The target is a PemK family protein from Halobacteriales.

Target sequence: MDDAAGIGRGHVLWAADPFKRAADTERPFVVLNDETHPFSGEQWIATAVSTTPRPHALEITEQNWTHGTLPQRNHAYPWAIVSPRIETIEYVIGSVTNRFVDELVTEVGSYIGLDE

Starting binder sequence: MKIIYELIAIDKKTGKEYVVVMDKETYKKLSEFFKKLQSGEASSSELKKLIKEIFKKHGVDLPDGRYIFIIRFSD

Folding the sequences together gives this model.
Amino acid sequence: MDDAAGIGRGHVLWAADPFKRAADTERPFVVLNDETHPFSGEQWIATAVSTTPRPHALEITEQNWTHGTLPQRNHAYPWAIVSPRIETIEYVIGSVTNRFVDELVTEVGSYIGLDE
Amino acid sequence: MKIIYELIAIDKKTGKEYVVVMDKETYKKLSEFFKKLQSGEASSSELKKLIKEIFKKHGVDLPDGRYIFIIRFSD
Repeated sequence: MDDAAGIGRGHVLWAADPFKRAADTERPFVVLNDETHPFSGEQWIATAVSTTPRPHALEITEQNWTHGTLPQRNHAYPWAIVSPRIETIEYVIGSVTNRFVDELVTEVGSYIGLDE
Repeated sequence: MKIIYELIAIDKKTGKEYVVVMDKETYKKLSEFFKKLQSGEASSSELKKLIKEIFKKHGVDLPDGRYIFIIRFSD
């Protein structure tokens, strides 16, 4: 699970939220990509995480965390795809299981035109 | 199995890494602060201060700069 910056698939980032207008608004994101990303170590592919449950969001349960955790129940949003750059990342909070990421990537794929 | 908690600071400009090993109590304090960050009870700058204090207690004065902070677990 290593790349040049040590950040990879399954890591949960605390980073700037590109969807918010307010300066210094940060939130968690789940990294989907591995080191095959063409800009590995500089950019990632991730989905937003929120405490707000929504249809089709994947709840991150305690068993889904390999290391670390978030204070309340959180949900990964497969439709909320972002490409964080290293400048926007402040913390790596922890990581989730490969199984959880596989499920999340499957949902992301269905929304971007991959197999159903 | 005993878990080793590493706190890593990566300089965003240079990529240089600084690493310290935390005891479990320090990790728990840091973890609780992440909870406050997400709830809005604490700011990112307050958390950065805590992290820099942890490094200093372990003999590492982080240079001024922009960092990514990572907790790595190993057994």

All structures were computed rather than measured, as was every verdict on whether a mutation strengthened, weakened or maintained binding.

## Round 1: position 37

With Leu37Met, the binder was predicted to bind far more tightly and became the parent sequence. In the first helix, leucine had touched target Trp14 and Tyr91, whereas methionine touched only Trp14. Meanwhile, binder Phe34 reached Trp14, Lys35 reached target Gln72, and Ile71 gained backbone hydrogen bonding with target Val92. The flexible, unbranched methionine may have let its neighbors settle closer.

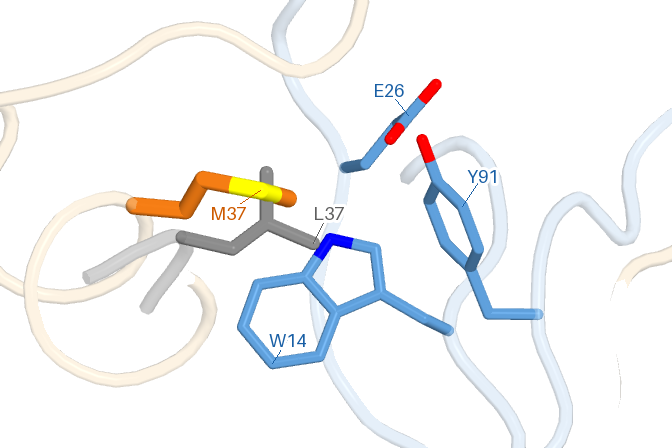
Leu37Met beside target Trp14, Glu26 and Tyr91, with the old side chain gray, the new one orange and target residues blue. Dashes in these pictures mark polar contacts in a single prediction; the text follows the consensus of the predictions, so the two can differ.

## Round 2: position 71

Ile71Val ranked far lower than the parent sequence and was discarded. This residue of the third strand kept its backbone pairing with target Val92, so the contacts did not explain the decline. Removing a carbon may have loosened the packing that supported the strand.

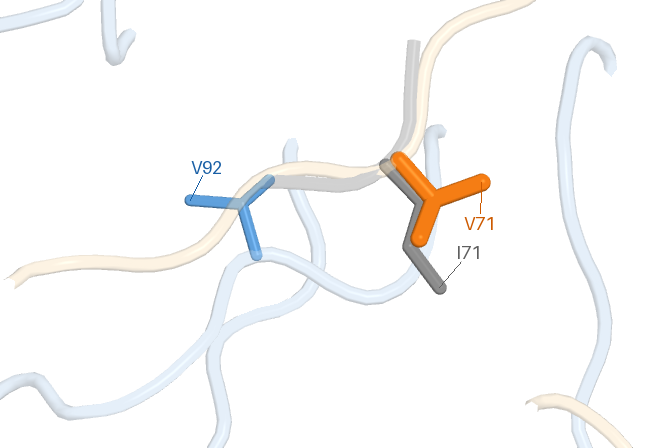
Ile71Val near target Val92.

## Round 3: positions 34, 44 and 73

Phe34Lys + Ser44Arg + Phe73Thr was expected to reduce affinity sharply and was dropped. No reliable model of the complex emerged. In the parent sequence, Phe34 had lain against target Trp14, Tyr91 and Ile93, Ser44 in the second helix had hydrogen-bonded to Glu26 and Tyr91, and Phe73 in the third strand had rested on His67 and Gly68. Losing either ring, or crowding the serine's site, could have been responsible.

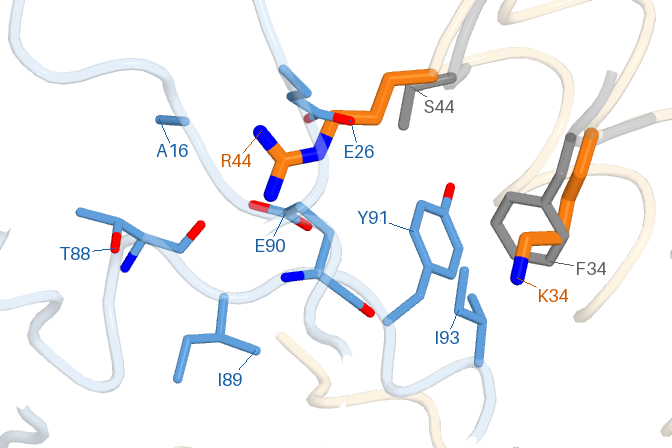
Ser44Arg and Phe34Lys laid onto the parent sequence's pose, near target Glu26, Tyr91 and Ile93.

## Round 4: position 34

The Phe34Tyr variant was predicted to bind much more weakly and was set aside. Tyrosine still met target Tyr91 and Ile93 but lost Trp14. Binder Gln38 also left target Thr51, and Ile71 lost its pairing with Val92. The added hydroxyl probably fitted poorly in this largely nonpolar site.

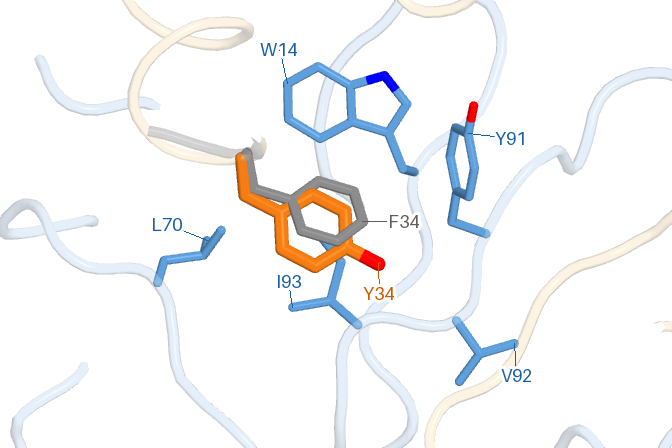
Phe34Tyr among target Trp14, Tyr91 and Ile93.

## Round 5: positions 47, 68 and 73

Leu47Met + Ile68Trp + Phe73Leu ranked much lower and was not kept. In the second helix, Met47 preserved the contact with target Tyr91. In the third strand, Trp68 added target Ile7 to Ile86 and Ile89, while Leu73 held His67 but lost Gly68. The larger side chain at 68 thus reached further without rescuing the combination.

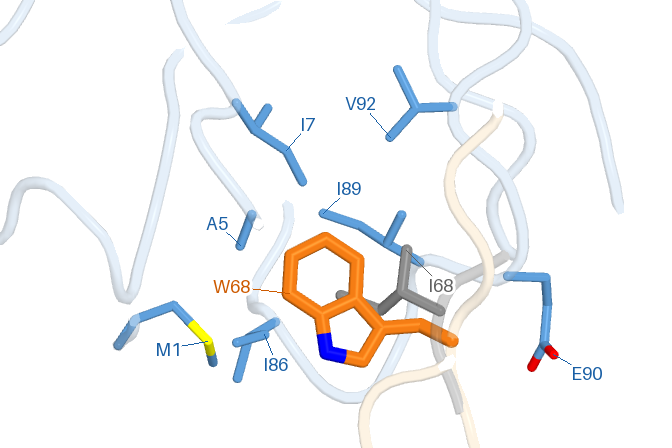
Ile68Trp beside target Ile7, Ile86 and Ile89.

## Round 6: position 69

A large loss of affinity was expected from Phe69Glu, and the parent sequence stood. Glutamate retained the third strand's backbone hydrogen bonds to target Glu90 and Val92 and still touched Tyr91. Binder Lys48 gained contact with Tyr91, but Ile71 lost its pairing with Val92. Giving up the phenyl ring probably weakened packing, and a negative charge near Glu90 may have added to the cost.

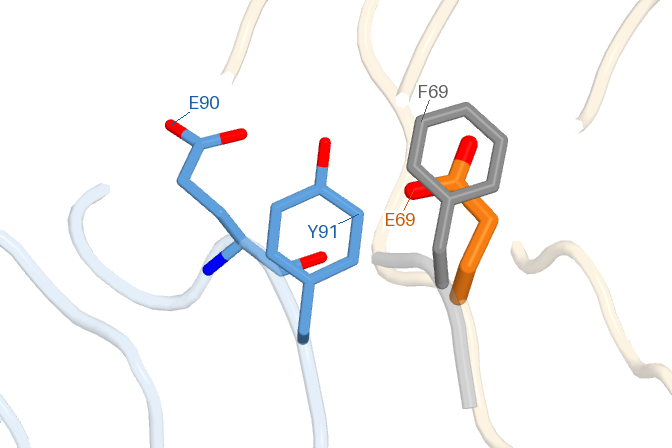
Phe69Glu beside target Glu90 and Tyr91.

## Round 7: positions 17, 47 and 68

The combination Glu17His + Leu47Ala + Ile68Thr ranked lower and was abandoned. Position 17, in the second strand, had no lasting contact with the target in either form. Ala47 still touched target Tyr91, and Thr68 kept Ile86 and Ile89 while adding a hydrogen bond to the Ile89 backbone. Although other contacts formed, binder Phe34 lost Trp14. The smaller side chains may have buried too little nonpolar surface.

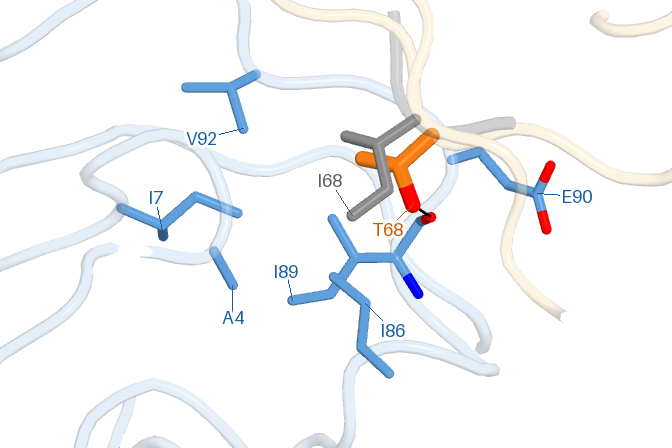
Ile68Thr beside target Ile86 and Ile89.

## Round 8: positions 15, 27 and 69

Gly15Pro + Tyr27Arg + Phe69Val was predicted to bind far more weakly and went no further. Pro15, in the second strand, only grazed target Asp2, and Arg27, in the first helix, gave up the tyrosine's faint contact with Gly68 and Thr69. Val69 kept its backbone pairing and its contact with target Tyr91, but binder Phe34 lost Tyr91 and Lys12 lost its salt bridge to Glu90. Either the missing ring at 69 or a proline-distorted strand might have contributed.

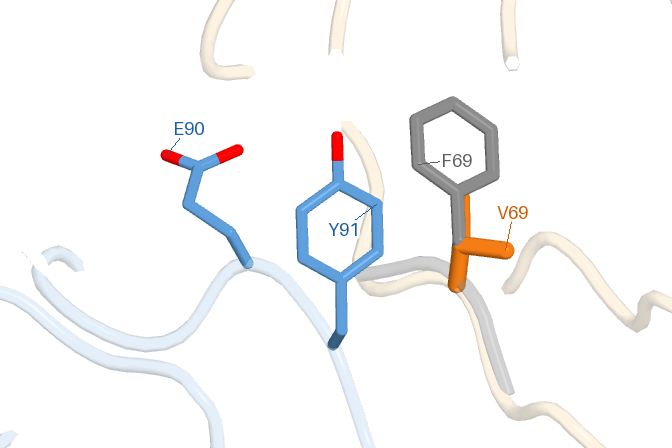
Phe69Val beside target Glu90 and Tyr91.

## Round 9: positions 69 and 73

Phe69Met + Phe73Thr ranked well below the parent sequence, which was retained. Met69 reproduced the phenylalanine's contacts, while Thr73 kept target His67 but not Gly68. Binder Ser44 also stopped hydrogen-bonding to Tyr91. Nonpolar character alone may not have sufficed at 69, though the second mutation clouded that reading.

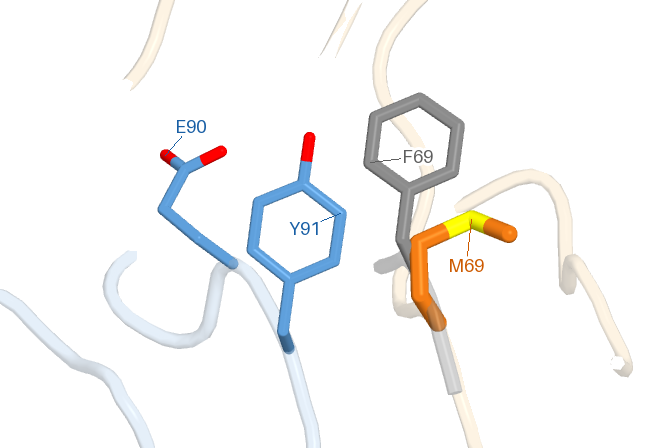
Phe69Met beside target Glu90 and Tyr91.

## Round 10: positions 34 and 51

Phe34Tyr + Ile51Met was expected to reduce affinity greatly and was rejected. The binder shifted on the target: Tyr34 touched only Tyr91, and Met51, in the second helix, lost the isoleucine's contact with that ring. Binder Met37 moved from Trp14 to Tyr91. Since Phe34Tyr had fared badly alone, the effect of Ile51Met remained unclear.

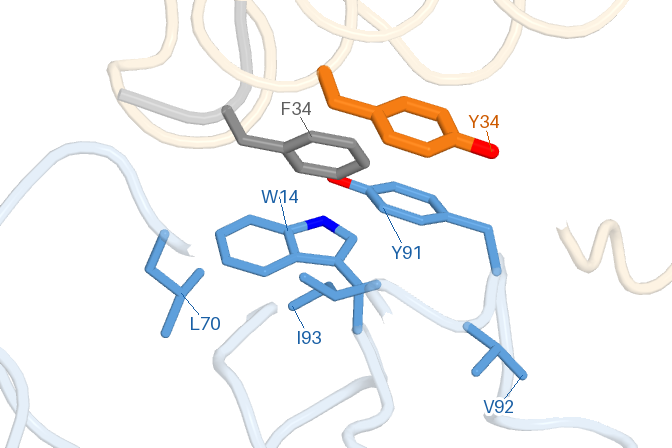
Phe34Tyr with target Trp14, Tyr91 and Ile93.

## Round 11: positions 71 and 73

Weaker binding was predicted for Ile71His + Phe73Val, which was not adopted. His71 kept the pairing with target Val92, and it also leaned on and hydrogen-bonded to Tyr91. However, binder Ser44 lost its own bonds to Tyr91, and Val73 no longer reached target His67 or Gly68. The histidine may merely have displaced an existing partner of Tyr91.

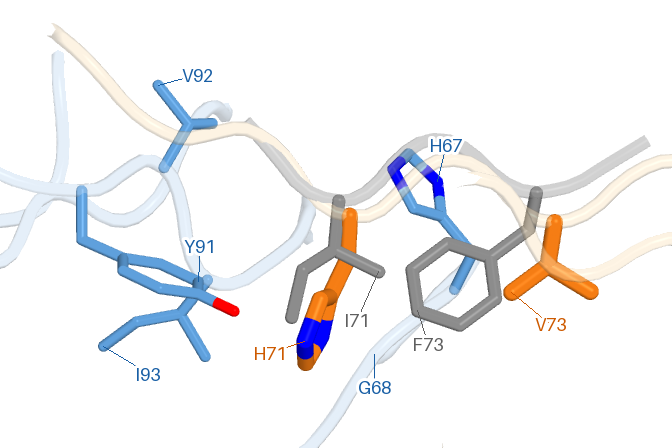
Ile71His and Phe73Val with target His67, Gly68, Tyr91 and Val92.

## Round 12: positions 10 and 70

Ile10Val + Ile70Val ranked higher and became the parent sequence. Val10, in the first strand, maintained contact with target Ala5, and Val70, in the third, now touched Ala5 as well as Val92. Valine suits a strand much as isoleucine does, and the shorter side chains may have let the target's N-terminal segment lie closer. Neither mutation was tested alone.

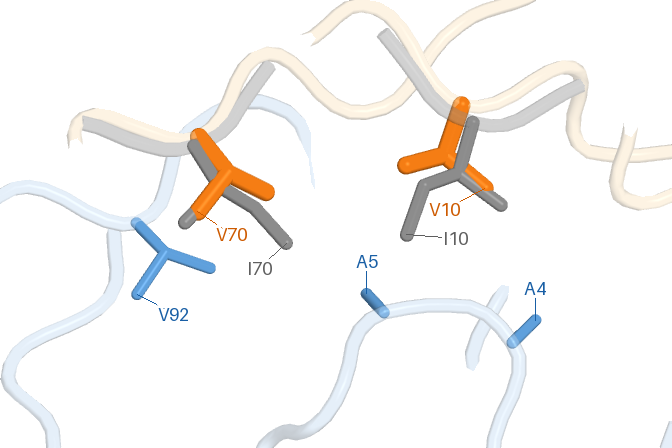
Ile70Val and Ile10Val near target Ala4, Ala5 and Val92.

## Round 13: position 48

Lys48Arg was expected to leave affinity essentially unchanged, so the parent sequence stayed. In the second helix, lysine had formed salt bridges with target Glu26 and Glu90. Arginine kept these, added Asp24 and lay against Tyr91. Either positive side chain apparently satisfied this acidic patch.

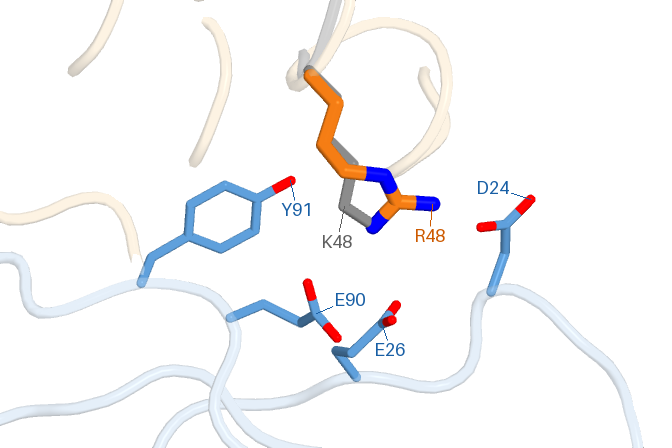
Lys48Arg among target Asp24, Glu26, Glu90 and Tyr91.

## Round 14: positions 35, 38 and 48

Lys35Gly + Gln38Asn + Lys48Arg was predicted to bind more tightly and was carried forward as the parent sequence. Lys35 had rested on target Pro71 and Gln72, whereas glycine hydrogen-bonded to Gln72 through its backbone. Asn38 kept Trp14 and the hydrogen bond to Asn74, traded Thr51 for Leu70, and bonded to the Pro71 backbone. Arg48 paired with Asp24 and Glu26 and touched Tyr91. As Lys48Arg alone had been neutral, the gain probably came from the first helix, where smaller residues may have fitted the target loop more closely.

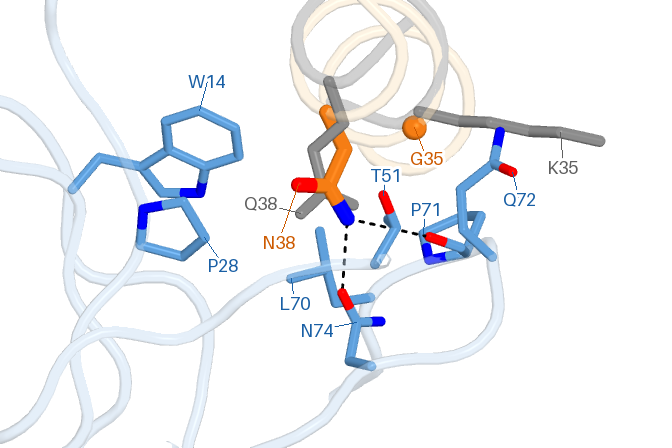
Gln38Asn and Lys35Gly with target Trp14, Leu70, Pro71, Gln72 and Asn74.

## Round 15: position 39

Ser39Glu ranked about level with the parent sequence and was not retained. In the first helix, serine had only brushed target Gln72, and glutamate made fuller contact. Binder Asn38, however, lost Leu70 and its bond to the Pro71 backbone, so gain and loss may have cancelled.

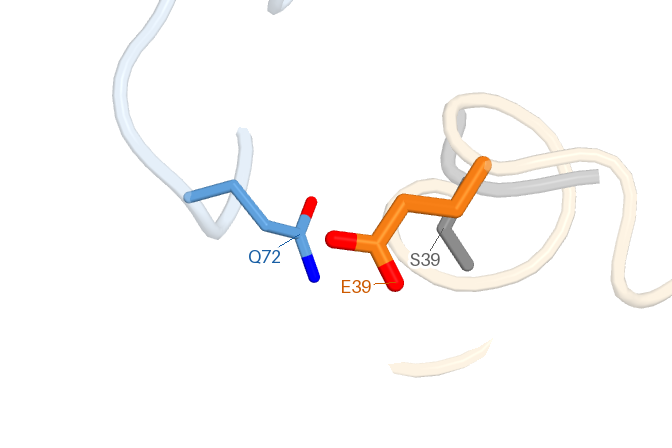
Ser39Glu beside target Gln72.

## Round 16: positions 34, 38 and 47

Much weaker binding was predicted for Phe34Asn + Asn38Gln + Leu47Phe, and it was discarded. Asn34 hydrogen-bonded to target Tyr91 but lost Trp14 and Ile93. Gln38 reached Pro28 and Thr51 in place of Leu70 and Pro71. Phe47 still met Tyr91, though binder Ser44 lost its bonds to it. The result agreed with a preference for phenylalanine at 34 without isolating it.

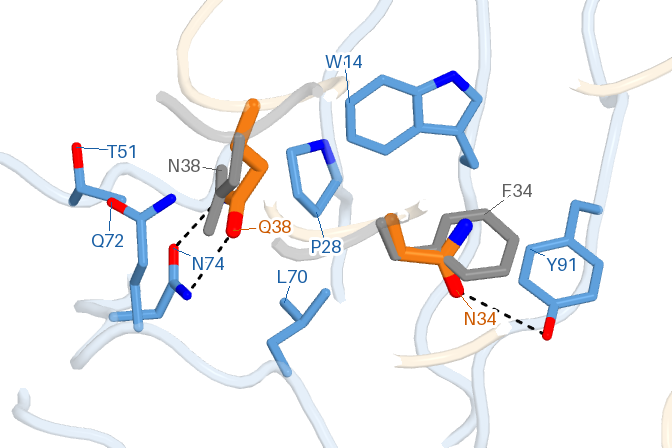
Asn38Gln and Phe34Asn with target Trp14, Thr51, Asn74 and Tyr91.

## Round 17: positions 38 and 66

Asn38Leu + Arg66Glu was expected to reduce affinity and was dropped. Leu38 spread over target Trp14, Pro28, Thr51, Leu70 and Gln72, but its side chain could not hydrogen-bond to Pro71 or Asn74. In a binder loop, the charge reversal at 66 removed a salt bridge to target Glu90, and binder Ser43 and Ser45 also left Asp24. Broader nonpolar contact apparently did not repay these losses.

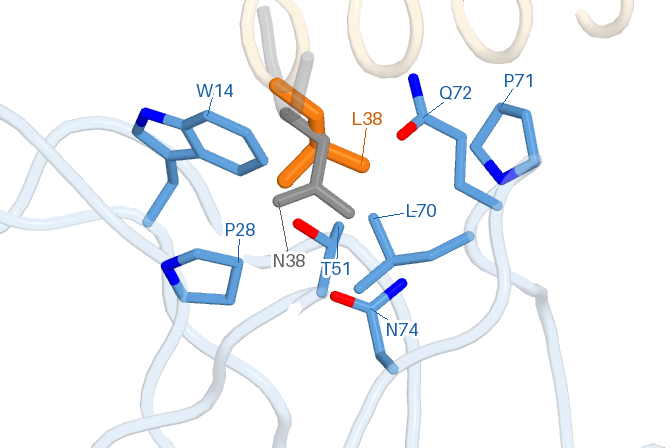
Asn38Leu among target Trp14, Pro28, Thr51, Leu70, Pro71, Gln72 and Asn74.

## Round 18: positions 34, 44 and 69

Phe34Lys + Ser44Ala + Phe69Tyr ranked far lower and was not kept. Lys34 bonded to the target Thr69 backbone and touched Tyr91, but lost Trp14 and Ile93. Ala44, lacking a hydroxyl, lost Tyr91 and bonded through its backbone to Asp24 and Glu26, while Tyr69 kept the phenylalanine's contacts. The disturbed surroundings of Tyr91 were a plausible cause, though no single mutation could be blamed.

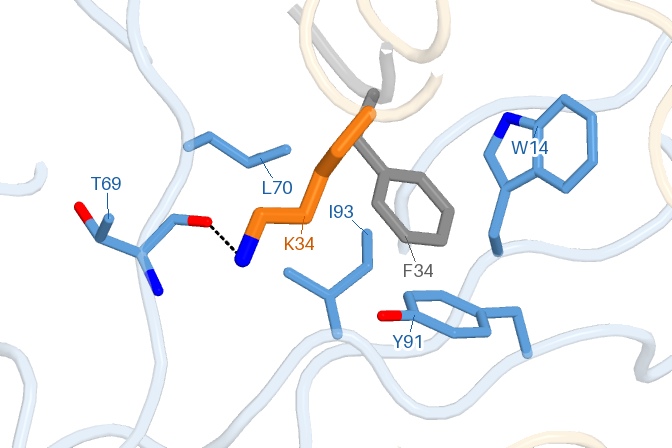
Phe34Lys with target Trp14, Thr69, Tyr91 and Ile93.

## What the target asked of a binder

The best design came from round 14 and carried Ile10Val + Lys35Gly + Leu37Met + Gln38Asn + Lys48Arg + Ile70Val. It was predicted to bind far more tightly than the starting binder, with a confidently modelled interface.

Final sequence: MKIIYELIAVDKKTGKEYVVVMDKETYKKLSEFFGKMNSGEASSSELRKLIKEIFKKHGVDLPDGRYIFVIRFSD

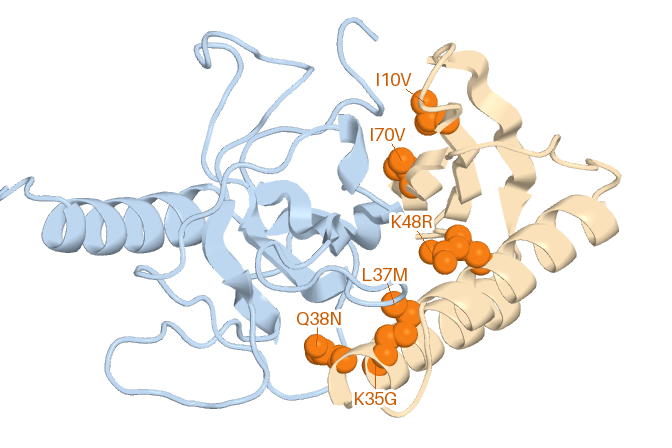
The final complex, with the target pale blue, the binder pale orange and side chains that differ from the start as orange spheres.

The predictions favored a binder strand paired with target Glu90 and Val92 through Phe69 and Ile71, together with nonpolar cover for target Trp14 and Tyr91 from Phe34, Met37, Leu47 and Ile51. Nearby, they favored valines at binder positions 10 and 70, taken together. Ile68 and Phe73 were best left in place, although neither was changed alone.

Among polar contacts, the models favored Gly35 with Asn38 against the target loop from Leu70 to Asn74, and Ser44 bonded to Glu26 and Tyr91. The acidic patch of target Asp24, Glu26 and Glu90 was met by positive side chains at binder positions 12, 48 and 66, with lysine or arginine serving at 48.

The predictions argued against replacing Phe34 or Phe69, shortening Ile71, or placing negative charge near target Glu90. New contacts were no guarantee of a higher rank, especially when existing ones with Trp14 or Tyr91 were lost.